Researcher: The target is an HPt domain-containing protein from Algoriphagus: METPSLHYLKELSCGNKLFEKKILKLLIEELPMEYNTYQQAIDSNNYFWASETVHRIKHKIAFFQMQNALNVTEKHELALRSGKLNFQEEFQDIVAKILKFLPERPE

The starting minibinder is: MKEKKELTEKQKKLILEYIIAMLKGGSPDPKKVAELMKELGVKNEEEVEKFIKENKEVIASAAQLYNQ

This is the structural model for those sequences.
């Protein structure tokens, strides 16, 4: 079972705690809002808009050391560009898992 | 011998700004993106993203300049 981790973010920060905190703050604040936007786009049947939003979410998923999740996210993004919903449930589960992980990591 | 170029301080700042802007969920400033593309010698934003994804040492180097 693939689980989120902050190890990659810590490696990239190389001891710069200000950078690490800035990135983590952005992940905590922006991911929920982007996921709401994704849901709005899906509910509107605007699959191009949903695809653009998935692309932005993908950049955030990249910080959690979840290579399989990144692969699924890319497949969902491409499906949406073709007007299809393949991998939607898998993508939603990935984001839900990350959002649950983040509230347990204050700051 | 690899032809590794040391990144300039300007290049590191542009990369840092790009990463932060990308995470803010909005659109990065198009002028800053164009400047970064010129500095990296790439032709589109997809290639910027690929460069950053493939060069984690570049991100780590830029992170050392973060002071806010």
């Amino acid at each position: 079972m693939e689980t989120p981790s902050l190890h990659y973010l810590k490696e990239l920060s190389c001891g710069n705690k200000l950078f690490e905190k800035k990135i983590l703050k952005l992940l905590i604040e922006e991911l929920p809002m982007e996921y709401n936007t994704y849901q709005q786009a899906i509910d509107s049947n605007n699959y191009f808009w949903a695809s653009e939003t998935v692309h932005r979410i993908k950049h955030k998923i990249a910080f959690f050391q979840m290579q399989n999740a990144l692969n699924v996210t890319e497949k969902h993004e491409l499906a949406l560009r073709s007007g299809k919903l393949n991998f939607q449930e898998e993508f939603q589960d990935i984001v839900a898992k990350i959002l649950k992980f983040l509230p347990e990591r204050p700051e | 011998m690899k032809e590794k170029k040391e990144l300039t301080e300007k290049q590191k700042k542009l990369i840092l700004e790009y990463i932060i802007a990308m995470l803010k969920g909005g659109s990065p400033d198009p002028k800053k993106v164009a400047e970064l593309m010129k500095e990296l010698g790439v032709k589109n934003e997809e290639e910027v993203e690929k460069f950053i994804k493939e060069n984690k040492e570049v991100i780590a180097s830029a992170a050392q300049l973060y002071n806010q």

Modeller: All structures and binding effects here are model predictions, so experiments might show something different.

Researcher: In which direction does I59F/N67M push binding?

Modeller: Sharply downward, by prediction. Binder I59, in helix 4, rests against target L12, while binder loop residue N67 grazes target L18. With larger, hydrophobic side chains at both, no reliable binding arrangement emerges. Either change could be responsible.

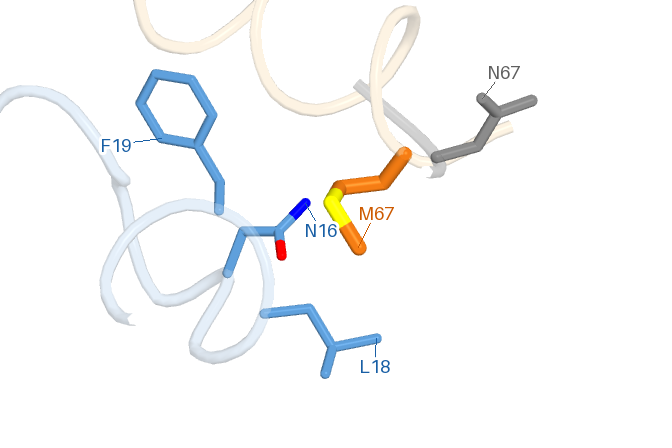
Binder change N67M near target N16, L18 and F19, with the old side chain gray, the new one orange and target residues blue. In every panel, a dashed line is a polar contact in that particular model; the text goes by what most predictions agree on, which may be fewer bonds.

Researcher: Would G25L/E49L leave binding unaffected?

Modeller: No, predicted binding drops steeply. The backbone of binder loop residue G25 hydrogen-bonds to target R56, and E49 in binder helix 3 hydrogen-bonds to target H55 and lies against H59. The variant has no dependable placement, perhaps partly because leucine cannot replace glutamate's hydrogen bond.

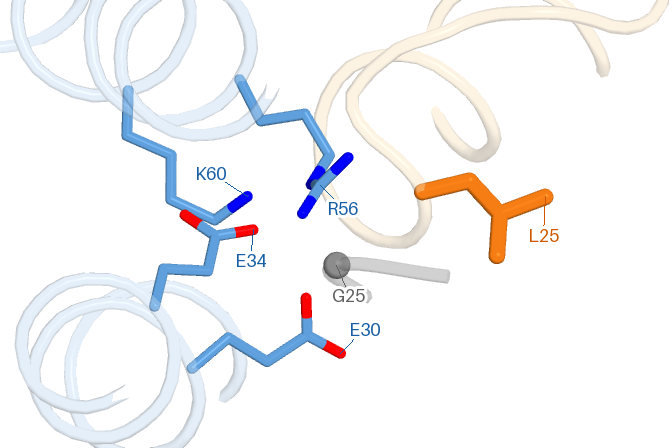
Binder change G25L near target E30, R56 and K60.

Researcher: Is the binder improved by E9I/G25K?

Modeller: It appears so in the predictions, and this becomes the current lead. Position 9 in binder helix 1 makes no lasting target contact either way. Binder K25 only brushes target E30 and R56, while binder K24 takes over the backbone bond to R56. Lysine may suit the acidic E30, but neither change is isolated.

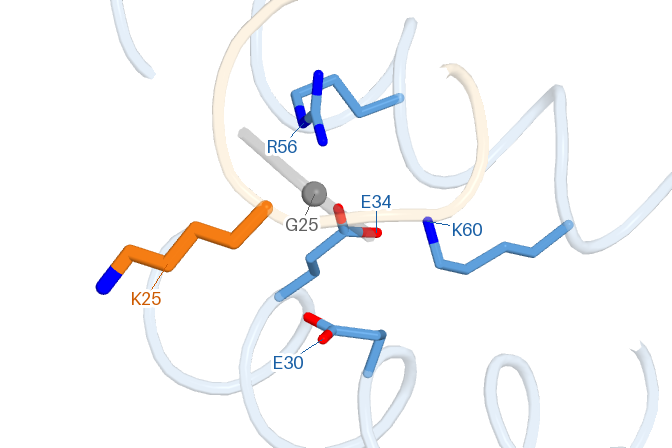
Binder change G25K near target E30, E34 and R56.

Researcher: Which way does L23I/Y66W move binding?

Modeller: Far downward, as modelled. L23 in binder helix 1 nestles among target I23, L26, H59, K60 and F63. Binder loop residue Y66 lies against target L18, F19 and K22. Reshaping either side chain could spoil a close fit, and no convincing complex forms.

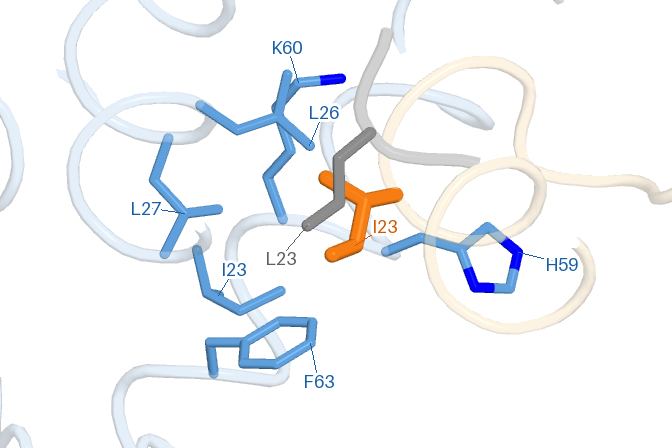
Binder change L23I among target I23, L26, K60 and F63.

Researcher: Is it true that M22V/K24S makes no difference?

Modeller: No, predicted binding rises, and both changes join the current lead. In binder helix 1, valine keeps methionine's contact with target H59. Binder K24 leaned on target L26 and bonded to R56, but sat near the similarly positive target K22. Serine merely skims target L26 and E30. Relieving that repulsion may help, though valine could also contribute.

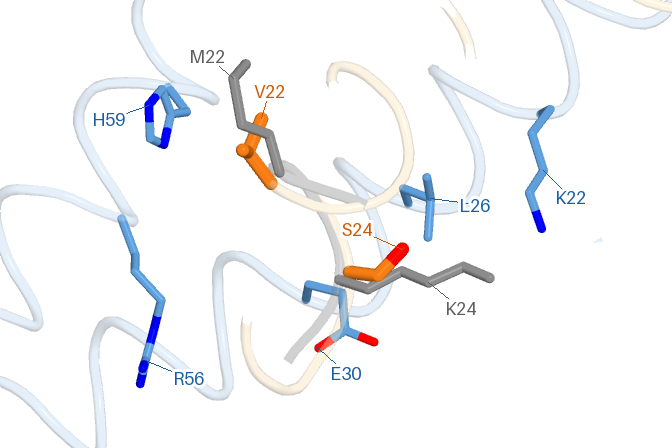
Binder changes M22V/K24S near target K22, L26, E30 and H59.

Researcher: Does L23H/K53V improve the binder?

Modeller: It appears not; predicted binding is far worse, with no clear docking position. Histidine puts a polar ring where binder L23 meets a largely hydrophobic target patch. K53, in binder helix 3, only grazed target Q67, so I suspect the histidine, without proof.

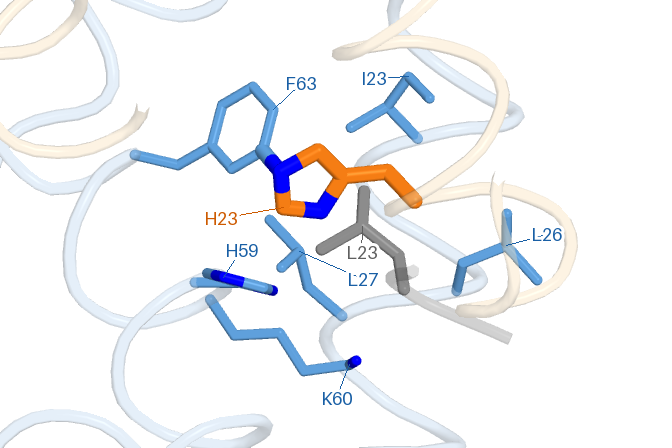
Binder change L23H among target I23, L26, H59 and F63.

Researcher: In which direction does E49D push binding?

Modeller: Upward, by prediction, so the current lead takes D49. Binder E49 both hydrogen-bonded to target H59 and pressed against it; aspartate keeps just the bond. It carries the same charge on a shorter, less flexible side chain, which may hold that bond more favorably.

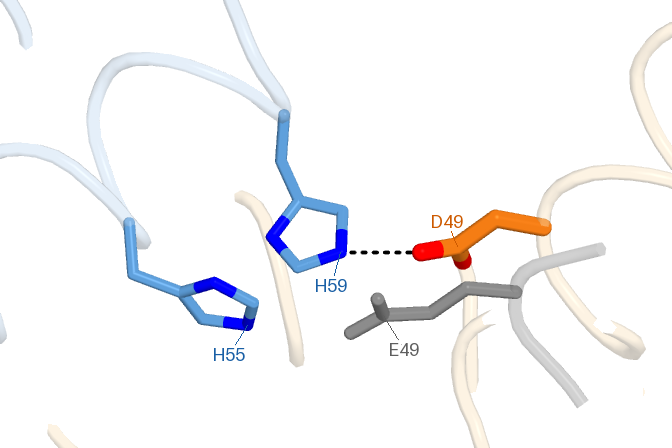
Binder change E49D near target H55 and H59.

Researcher: Would binding be unaffected by N67W?

Modeller: No, it is expected to fall greatly. Binder N67 hardly reaches target L18, yet tryptophan alone leaves the binder without a reliable placement. This loop position may tolerate hydrophobic bulk poorly, which would also fit the earlier variant containing N67M.

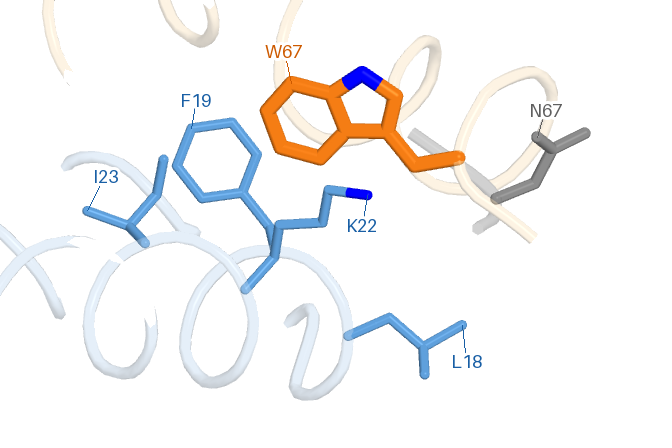
Binder change N67W near target L18, F19 and K22.

Researcher: Is the binder better with I59L/Q68F?

Modeller: It appears not; computed binding worsens greatly. Binder L59 meets target L12 as isoleucine did. At the binder's tip, Q68 brushed target L18, whereas phenylalanine finds no stable partner. These small contact differences don't explain the loss.

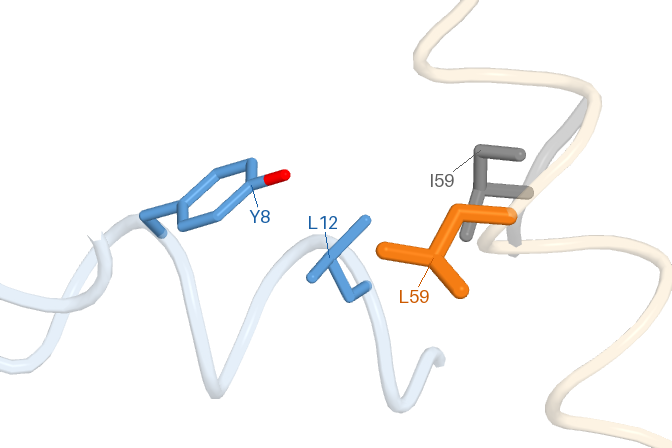
Binder change I59L near target Y8 and L12.

Researcher: Where does L23K/K25M take binding?

Modeller: Far down, in the predictions, with no trustworthy complex. Binder K25 only skimmed target E30, but L23 was surrounded by target side chains. Burying lysine's charge beside target I23, L26 and F63 is the likelier cost.

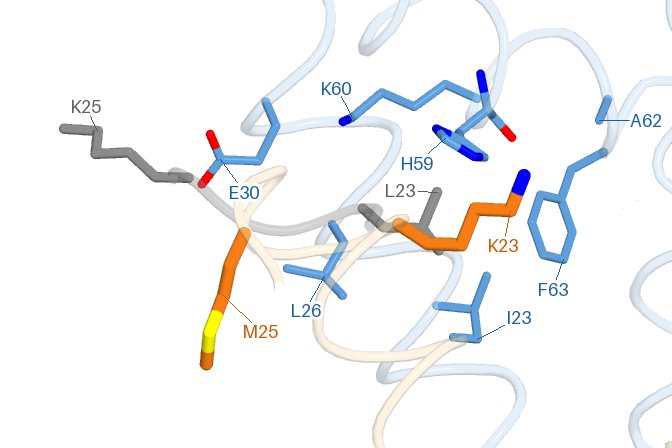
Binder changes L23K/K25M, laid onto the earlier design's pose, near target I23, L26, E30 and F63.

Researcher: Is it true that L23V/K56M leaves binding unaffected?

Modeller: Yes, essentially, by prediction, so the current lead stays. Binder V23 keeps target I23, L26 and F63 and adds L27, but loses H59 and K60. In binder helix 4, M56 keeps target Y8 and E11 and adds L12, giving up lysine's salt bridge to E11. Elsewhere, binder Y18 hydrogen-bonds to target H59 and binder I19 reaches target L12 and F63, while binder A60 leaves L12. Gains and losses may cancel.

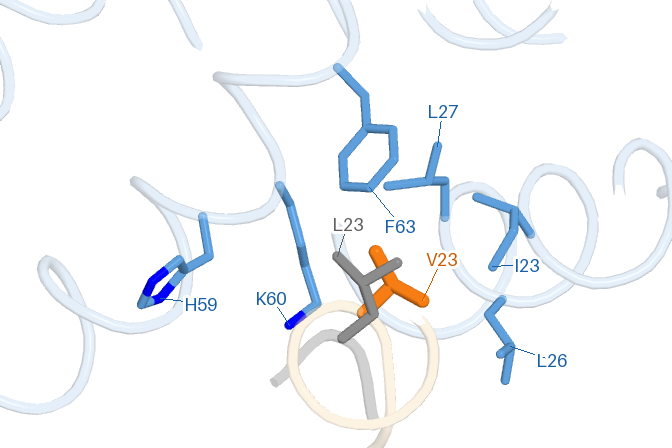
Binder change L23V among target I23, L26, L27 and F63.

Researcher: Is the binder improved by L16F/A63V?

Modeller: It appears not; modelled binding is much worse. Binder L16 in helix 1 and A63 in helix 4 both touch target F19, and A63's backbone bonds to target N16. Enlarging them may crowd the F19 ring, and no dependable arrangement remains.

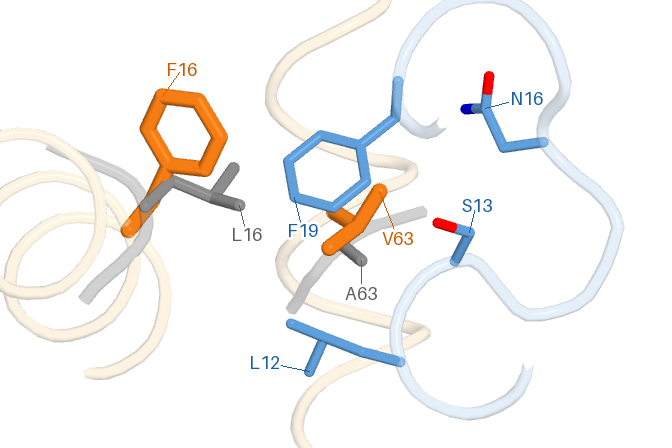
Binder changes L16F/A63V near target L12, N16 and F19.

Researcher: In which direction does Q64M/Y66I push binding?

Modeller: Steeply downward, as predicted, without a settled complex. Q64 in binder helix 4 hydrogen-bonds to the backbone of target S13, which methionine cannot reproduce. Isoleucine lacks the broad ring that binder Y66 lays against target L18, F19 and K22. Either loss could matter.

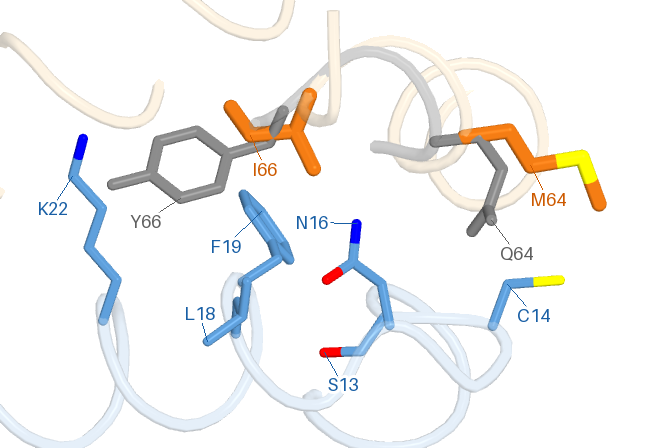
Binder changes Q64M/Y66I near target S13, L18, F19 and K22.

Researcher: Would D49Y/Q64N leave binding as it is?

Modeller: No, predicted binding drops heavily, and the binder's placement becomes uncertain. Tyrosine replaces the small acid bonded to target H59, while asparagine may be too short to reach target S13. Their effects can't be separated.

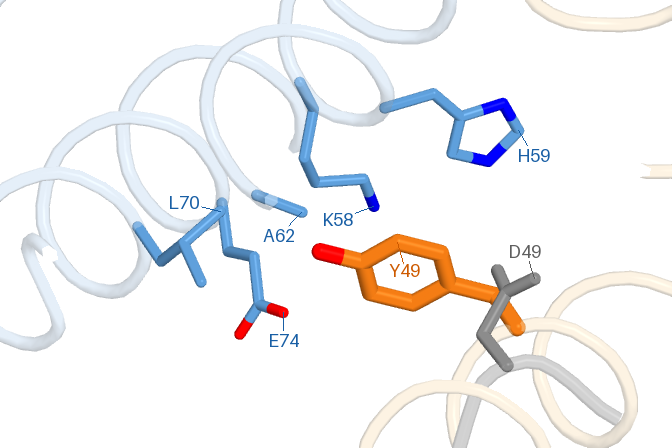
Binder change D49Y near target K58, H59 and E74.

Researcher: Does L16D/E45R make a better binder?

Modeller: It appears not; expected binding is far weaker, with no credible docking. Aspartate puts a charge where binder L16 covered target F19. E45, in binder helix 3, lightly touched target H55 and H59, and reversing its charge may add to the damage.

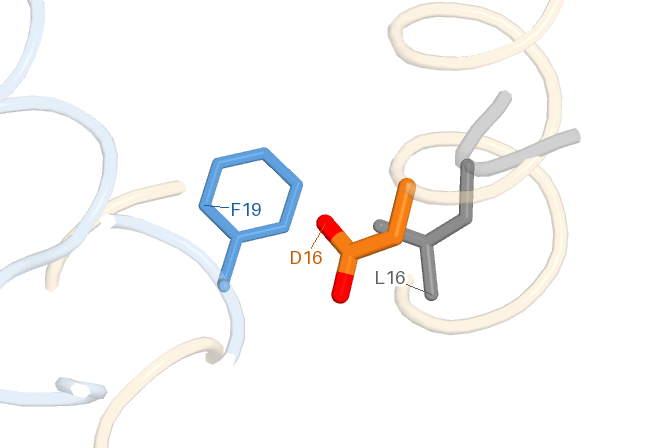
Binder change L16D beside target F19.

Researcher: Which way does L16V/S24M move binding?

Modeller: Strongly downward, by prediction, and no reliable complex emerges. Valine may fall short of target F19, which binder L16 reaches, while methionine adds bulk where binder S24 just brushed target L26. Either could be the cause.

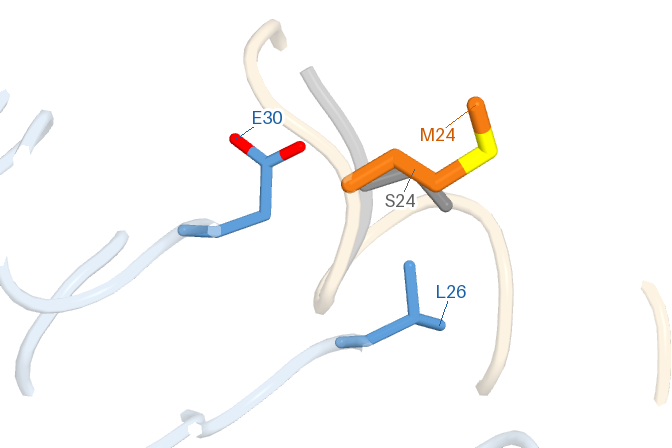
Binder change S24M near target L26 and E30.

Researcher: Which design is best overall?

Modeller: The one carrying E9I/M22V/K24S/G25K/E49D, predicted to bind far better than the start, with a confidently modelled interface: MKEKKELTIKQKKLILEYIIAVLSKGSPDPKKVAELMKELGVKNEEEVDKFIKENKEVIASAAQLYNQ

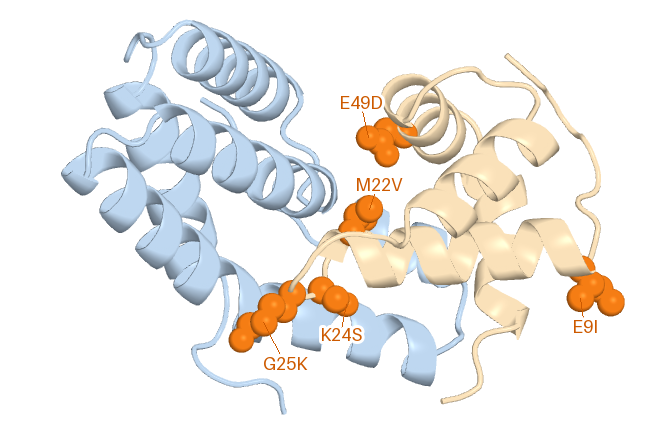
The whole final complex, with the target pale blue, the binder pale orange and side chains that differ from the start as orange spheres.

Researcher: What does this target want from a binder?

Modeller: The predictions favor an aliphatic side chain at binder position 23, against target I23, L26 and F63: leucine, or valine when accompanied by K56M. Around target F19 they favor binder L16, small A63 and aromatic Y66, with binder I59 and A60 covering target L12.

Polar contacts complete the modelled interface: binder D49 with target H59, binder K53 with target Q67, binder K56 with target E11, and binder Q64 with target S13. The short acid at 49 is the only gain traced to a single change; binder V22 and a small, neutral S24 are favored as a pair.

The predictions argue against bulk at binder position 67. More tentatively, since those changes came in pairs, they discourage polar or charged residues at binder 16 and 23, crowding around target F19, and positive charge beside target K22.